Interviewer: What chemical problem does this site pose for a binder?

Designer: It is a mixed surface. A helix offers acids, a lysine, a histidine and small nonpolar patches side by side, and next to it a loop leads into a strand with greasy side chains and exposed backbone. A binder has to pair charges, fill shallow nonpolar ground and meet the strand's backbone, all at once.

Interviewer: The target is the YCII-related domain-containing protein from Lonsdalea britannica, and the binder is a nanobody. Here are the two starting sequences, each numbered sequentially from its first residue rather than by an antibody scheme.

Target: MGIYIVRMDHPDGTGWNTHVAEHVRYLQGLIKAGRLIASGLLKETPLRAGFLIFSAATLDEVKAMIHGDPFTRENLIVRLDIQLWDPLFGQLADLSSQNIPAELQ

Starting nanobody: EVQLQESGGGLVQAGGSLRLSCAASGSNISTYNMGWYRQAPGKQREVVAVIASSGEAFYVDSVKGRFTISRDNAKNTVYLQMNSLKPEDTAVYYCNVMIDDKPARIEWGKGTLVTVSS

A model of the two together, with the target as the first chain:
Amino acid sequence: MGIYIVRMDHPDGTGWNTHVAEHVRYLQGLIKAGRLIASGLLKETPLRAGFLIFSAATLDEVKAMIHGDPFTRENLIVRLDIQLWDPLFGQLADLSSQNIPAELQ
Amino acid sequence: EVQLQESGGGLVQAGGSLRLSCAASGSNISTYNMGWYRQAPGKQREVVAVIASSGEAFYVDSVKGRFTISRDNAKNTVYLQMNSLKPEDTAVYYCNVMIDDKPARIEWGKGTLVTVSS
């Protein structure tokens, strides 16, 4: 299992407002299933944007969970960045590999 | 420009099975995530299953253990095997593909009707 950080940007207009409630319900289902660790708004960005932290075995699994998102259904994701992340230090360190490379010691 | 055409829908009694097919043309689907959504009368389309380009599958809870999504990249086709069908599975089923370039975008098939009678 790995930790994936995700940034999604949404287009201007009314689409976000129309579908955000369904999107939040979808994310809450992923949280209950242990697939989504955190989700929130990015602030002070040129477009509305979200930041999500997934627990998944592969990049493709994260893409599949995003594929099921109502925002994907409605073509409301204009930028999607997904990155495998090793949270080695801090309050999320229990989620990490716990294998600190020598150059960071 | 992927074009998607579903087939295999029909009328079936509860407890029965159907296999849906989604034939893709215009582009090779081997690198894309493919999915099945459904829309029941008076409801919005909802995700049923998604299959990654790797072959890994994701299902909503209501269909786990009963439905199987699969892909045959050589035939440029995605399948949904639906077993132990229930009346609440009645819907128009849509195949789709996620184009995961920036921006992320989804292309839809035309749909195939599945009616499950009690």

Designer: Everything here, structures and binding outcomes alike, is inferred by computation; none of it has been observed in an experiment. At the start, the binder's CDR2 and CDR3 supply most of the modelled contacts, with help from the framework.

Interviewer: Begin in CDR1, where the binder's N33 lies lightly against the target's D60, K63, A64 and H67. Is binding better after N33I, or not?

Designer: Not. It's predicted to be far worse, so the starting design remains the working design. The light contacts of N33 give way to no reliable placement at all. Isoleucine is greasier but branched close to the backbone, and that shape may suit this spot poorly.

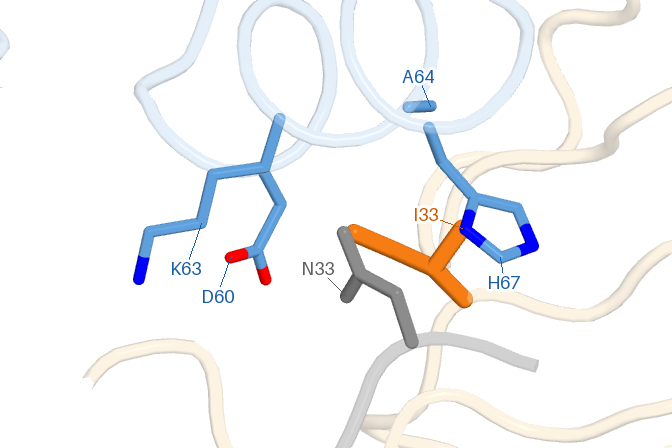
Binder mutation N33I, with the old side chain in gray, the new one in orange and target residues D60, K63, A64 and H67 in blue. The close-ups each come from a single predicted structure, whose polar contacts are dashed; a bond that most other predictions lack is treated as absent in the text.

Interviewer: Next, four mutations together: S53R in CDR2, and N96D, V97Q and D100Y in CDR3. Do they make this binder stickier to the target?

Designer: No, less sticky, by prediction. The working design stays. Before, S53 hydrogen-bonds to the target's D60, N96 to its H67, and D100 forms a salt bridge with K63, while V97 only grazes H67. The model finds no dependable pose for the new set. Tyrosine cannot replace the charge that D100 offers K63, which may contribute, but the four changes cannot be separated.

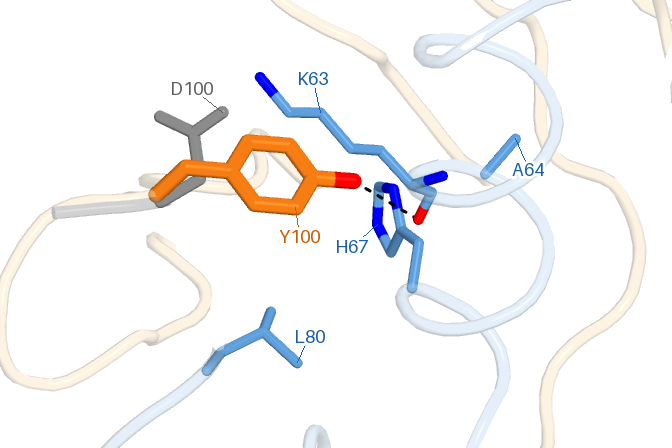
Binder mutation D100Y beside target residues K63, A64, H67 and L80.

Interviewer: Back to CDR1, where G35 just touches the target's H67. Claim: the G35P variant and the working design bind the target about equally. True or false?

Designer: False; the variant is predicted to bind far worse, and it is dropped. The slight touch on H67 is replaced by no trustworthy arrangement. Proline is bulkier and more rigid than glycine, which may disturb this tight spot.

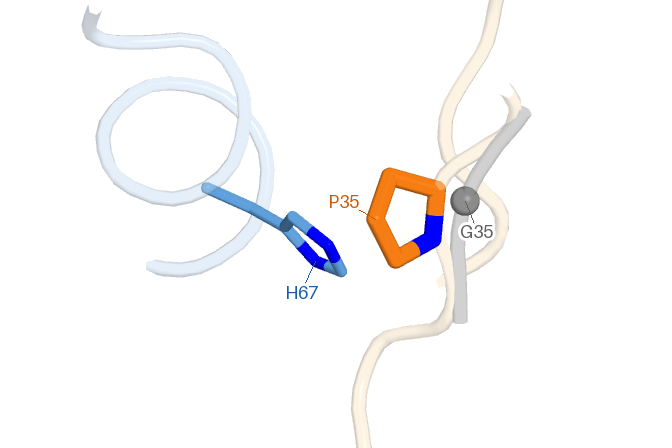
Binder mutation G35P near target residue H67, with the variant laid onto the earlier design's pose.

Interviewer: Return to position 33. If N33M were made, would you call the result a stronger or weaker binder?

Designer: Stronger, and by a large predicted margin. M33 is carried forward in the working design. Where N33 made only light contact, M33 packs against D60, K63, A64 and H67 of the target helix. Methionine is long, flexible and nonpolar, so it can probably cover this ground in a way that the branched isoleucine does not. The binder's F58 also gains packing on D60, though S53 loses its hydrogen bond there.

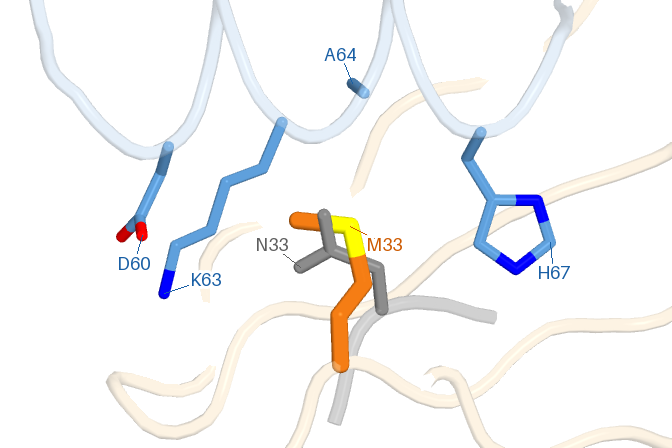
Binder mutation N33M against target residues D60, K63, A64 and H67.

Interviewer: Now a group: S54Y in CDR2, with M98A, A104I and R105T in CDR3. Would swapping the working design for this candidate improve our hit against the target?

Designer: No, a setback, and a large one by prediction. The working design stays. In it, S54 hydrogen-bonds to the target's D60, M98 packs on K63 and H67, and A104 packs on V78 and R79 while pairing backbone to backbone with V78. R105 does little. The candidate has no convincing pose to compare. Cutting M98 down to alanine removes nonpolar bulk, a likely cost, but no single mutation can be blamed.

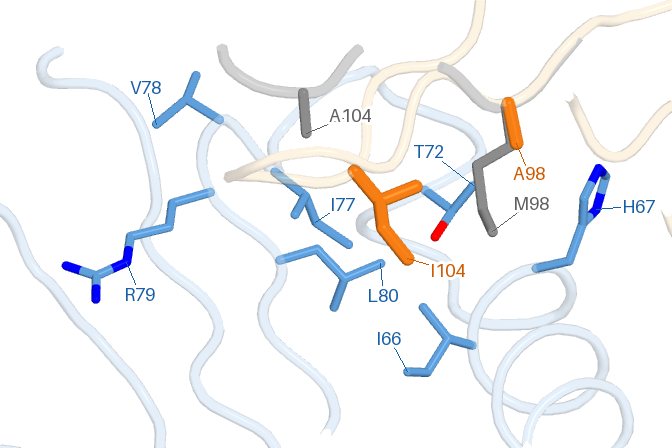
Binder mutations M98A and A104I near target residues I66, H67, T72, I77, V78, R79 and L80, with the variant laid onto the earlier design's pose.

Interviewer: In CDR2, E56 sits near the target's D60, acid beside acid. Is binding better after E56L, or not?

Designer: Not. It's predicted to be far worse, and E56 stays. Removing a like-charge clash sounds helpful, yet the model no longer places the binder with confidence. The listed contacts don't explain why the glutamate matters.

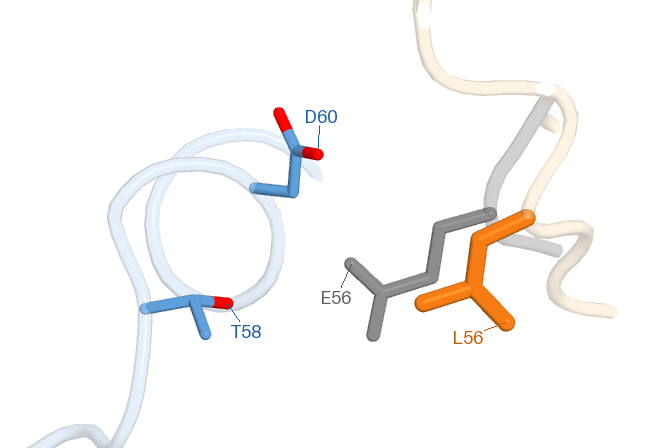
Binder mutation E56L near target residues T58 and D60.

Interviewer: Take A104 in CDR3 alone, which packs on the target's V78 and R79 and pairs with V78 through the backbone. Does A104L make this binder stickier to the target?

Designer: No, about equally sticky, by prediction, so A104 stays for now. L104 packs on I77 and L80 instead, giving up the backbone bond to V78. The larger nonpolar side chain finds greasy neighbors, but the binder's Y37 loses its hydrogen bond to H67. Those changes may roughly cancel.

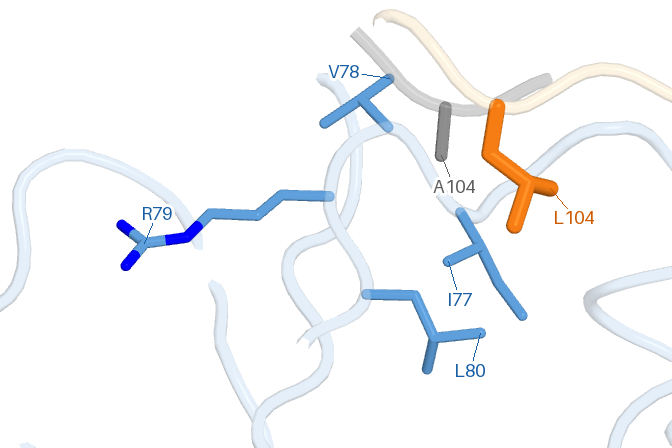
Binder mutation A104L among target residues I77, V78, R79 and L80.

Interviewer: At G35, beside the target's H67, consider leucine. Claim: the G35L variant and the working design bind the target about equally. True or false?

Designer: False; the variant is predicted to bind far worse. G35 is kept. Again the faint contact with H67 is followed by no settled pose. Leucine adds bulk where glycine has none, and crowding is a reasonable suspicion.

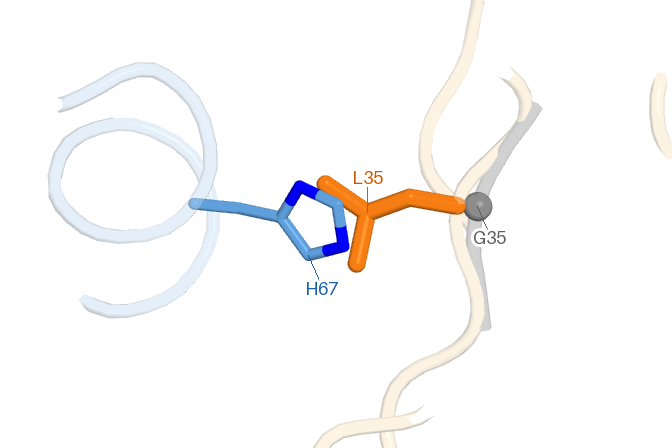
Binder mutation G35L near target residue H67, with the variant laid onto the earlier design's pose.

Interviewer: V50 in CDR2 packs on the target's A64 and H67. If V50L were made, would you call the result a stronger or weaker binder?

Designer: Weaker, by prediction, so V50 stays. L50 still packs on A64 and H67, so the loss shows up elsewhere: S54 drops its hydrogen bond to D60, and I106 its backbone bond to N75. The slightly larger side chain may nudge the neighboring loops out of place.

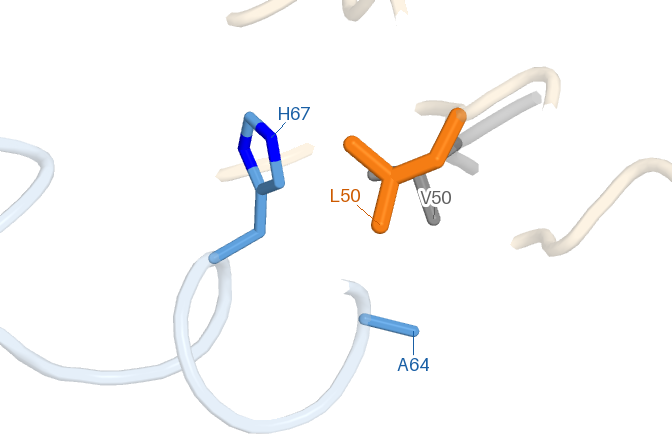
Binder mutation V50L against target residues A64 and H67.

Interviewer: I106, in CDR3, packs on the target's T72 and N75 and has a backbone hydrogen bond to N75. Would swapping the working design for the I106Y variant improve our hit against the target?

Designer: No, a setback, again a large one in the prediction. I106 stays. Y106 keeps only the packing on T72, and A104 loses its backbone pairing with V78. Tyrosine's size may push this part of CDR3 away from the strand.

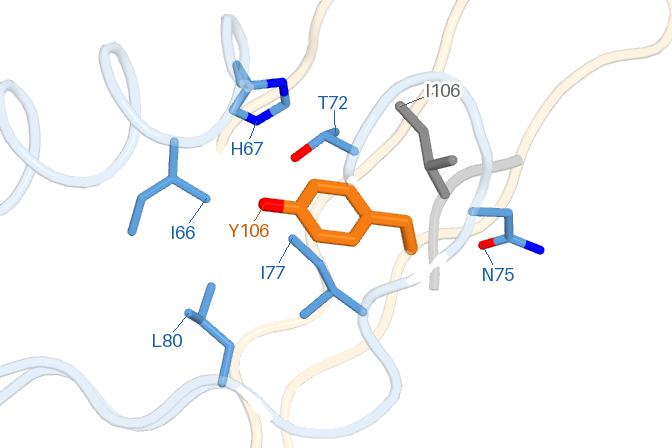
Binder mutation I106Y near target residues I66, H67, T72, N75, I77 and L80.

Interviewer: Position 33 once more, now holding the methionine that packs on D60, K63, A64 and H67. Is binding better after M33T, or not?

Designer: Not. It's predicted to be far worse, and M33 is retained. The model offers no firm contacts for T33. Threonine is shorter and more polar, so it probably cannot cover the same nonpolar ground.

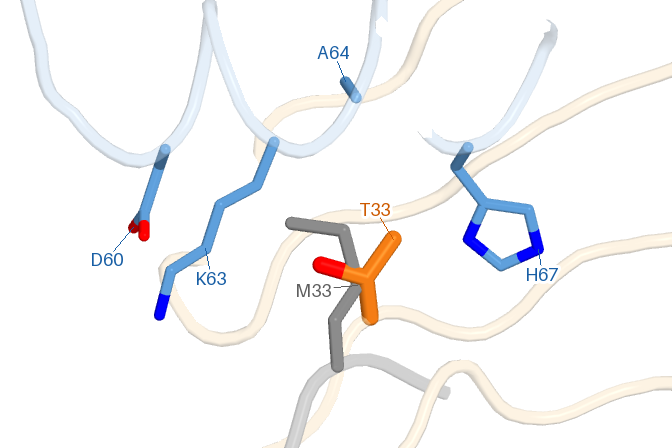
Binder mutation M33T near target residues D60, K63, A64 and H67.

Interviewer: What about a polar side chain at G35, near H67? Does G35N make this binder stickier to the target?

Designer: No, much less sticky, by prediction. The glycine stays. Asparagine could in principle hydrogen-bond, but the model shows no steady pose in which it does. Bulk at this position remains the simplest suspect.

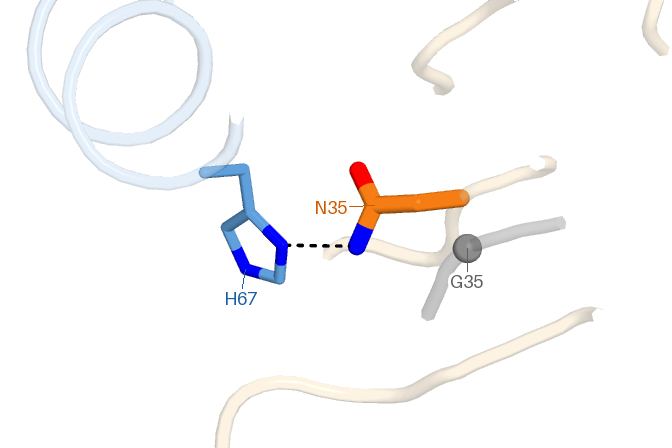
Binder mutation G35N near target residue H67.

Interviewer: F58, in CDR2, packs on the target's D60, E61 and A64. Claim: the F58W variant and the working design bind the target about equally. True or false?

Designer: False; the variant is predicted to bind worse, so F58 stays. W58 touches the same three residues, but S54 loses its hydrogen bond to D60 and M98 shifts off H67 toward I66 and L80. Tryptophan is aromatic too, so its extra size is the likelier problem.

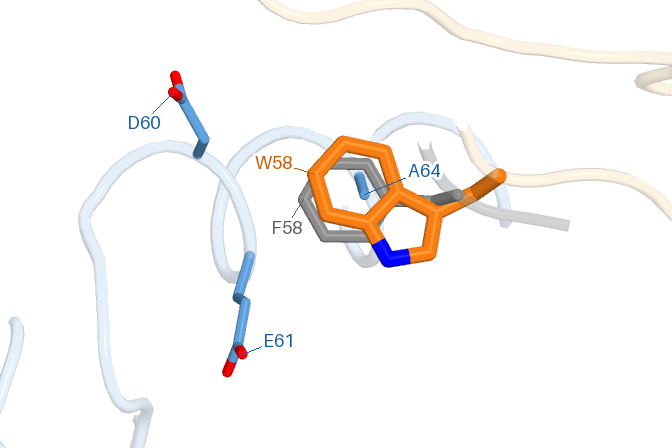
Binder mutation F58W against target residues D60, E61 and A64.

Interviewer: And a flexible side chain there? If F58M were made, would you call the result a stronger or weaker binder?

Designer: Weaker, by a large predicted margin. F58 stays. M58 packs only on A64, losing D60 and E61, and V50 lets go of A64 as well. Methionine lacks the broad, flat ring that seems to serve this position.

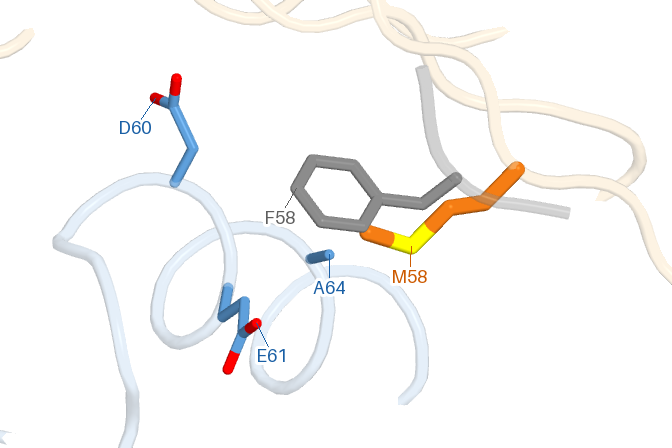
Binder mutation F58M against target residues D60, E61 and A64.

Interviewer: K102 in CDR3 has a salt bridge with the target's D81 but sits near R79, a like charge. Would swapping the working design for the K102R variant improve our hit against the target?

Designer: Yes, an improvement, by prediction, and R102 joins the working design. It keeps the salt bridge with D81 and also packs on R79, despite the shared charge. Arginine's larger, flatter end group may allow that extra packing.

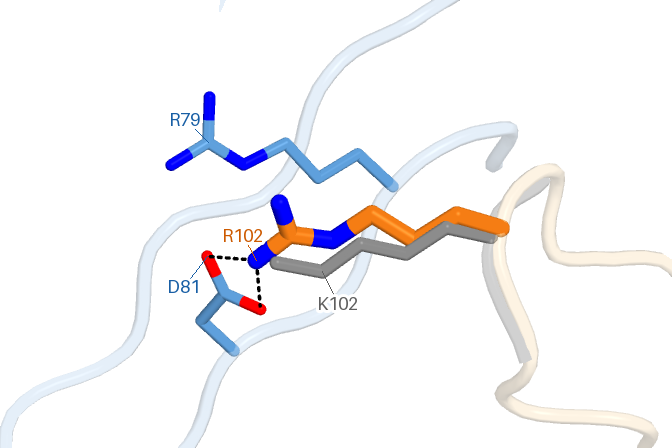
Binder mutation K102R near target residues R79 and D81.

Interviewer: Another group: T31G in CDR1, with D100E, A104L and I106L in CDR3. Is binding better after these four, or not?

Designer: Better, yes, in the prediction, and all four are carried forward. E100 keeps the salt bridge with the target's K63 and packs on it too. L104 packs on T72, I77 and L80 and pairs with I77 through the backbone; L106 packs on H67 and T72. Position 31 has no steady contact before or after. More nonpolar cover probably helps, but the gain belongs to the group.

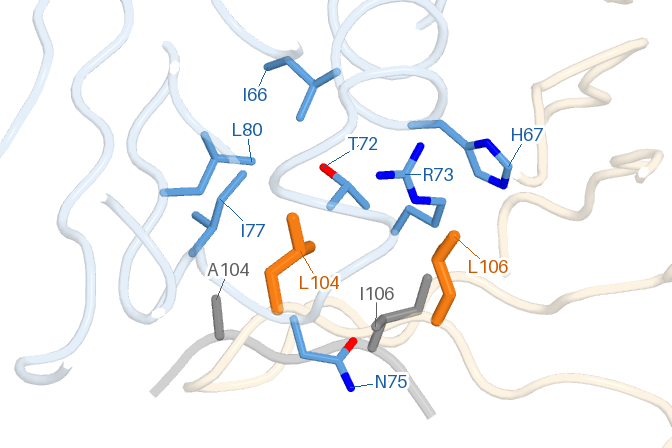
Binder mutations A104L and I106L among target residues I66, H67, T72, R73, N75, I77 and L80.

Interviewer: Now G35P returns, alongside E100D, R105K and L106Y in CDR3. Do these make this binder stickier to the target?

Designer: No, about equally sticky, by prediction, so none is adopted. P35 packs on H67, and Y106 packs on T72, N75 and I77 with a hydrogen bond to I77's backbone. Against that, D100 loses E100's salt bridge with K63, perhaps because its side chain is shorter. K105 has no steady contact; R105 had only a faint one with N75. Gains and losses seem to offset.

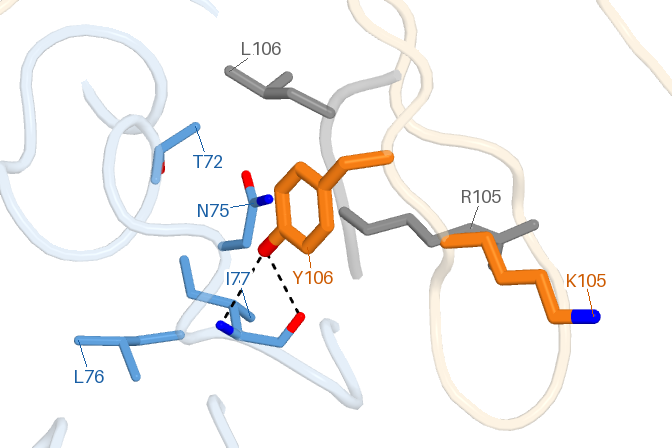
Binder mutations R105K and L106Y near target residues T72, N75, L76 and I77, with the old binder laid onto the new pose.

Interviewer: P103, in CDR3, packs on the target's V78. Claim: the P103G variant and the working design bind the target about equally. True or false?

Designer: False; the variant is predicted to bind better, and G103 is carried forward. The packing on V78 is exchanged for a backbone-to-backbone hydrogen bond with it, and R102 gains one with L80. Glycine's freer backbone may let the loop follow the strand more closely, even though L106 loses its backbone bond to N75.

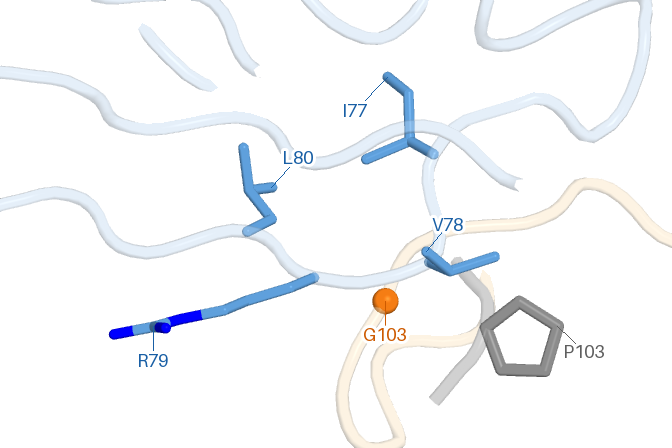
Binder mutation P103G beside target residues I77, V78, R79 and L80.

Interviewer: So which design finishes best?

Designer: The one with P103G, predicted to bind far better than the start. It carries T31G, N33M, D100E, K102R, P103G, A104L and I106L.

Final nanobody: EVQLQESGGGLVQAGGSLRLSCAASGSNISGYMMGWYRQAPGKQREVVAVIASSGEAFYVDSVKGRFTISRDNAKNTVYLQMNSLKPEDTAVYYCNVMIEDRGLRLEWGKGTLVTVSS

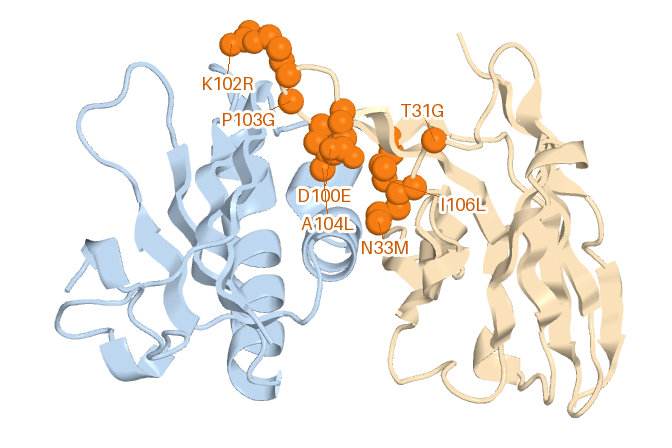
The whole final complex, with the target in pale blue, the binder in pale orange and the side chains that differ from the start as orange spheres.

Interviewer: What does this target want from a binder?

Designer: Against the helix, the predictions favor a long, flexible, nonpolar side chain at 33: methionine does well where asparagine is weaker and isoleucine and threonine fail. They favor phenylalanine at 58 over tryptophan or methionine, and valine at 50 over leucine. Position 35 is best left as glycine; proline, leucine and asparagine each do badly alone, though proline is tolerated in one later group. E56 is worth keeping, for reasons the contacts don't reveal.

In CDR3, an acid at 100 suits K63, with glutamate looking promising, though it was only tried in company. Arginine at 102 is favored over lysine, and glycine at 103 over proline, which fits a loop that pairs with the strand's backbone. Leucine at 104 is neutral alone and part of a better group later. Leucine at 106 also arrives in that group; tyrosine there is harmful alone, yet tolerated among other changes. N96 and M98 hold contacts with H67 throughout most of the story, but they were only altered in groups, so keeping them is the cautious choice.

The things to avoid are bulk at 35, a short or branched side chain at 33, and losing the charge that faces K63.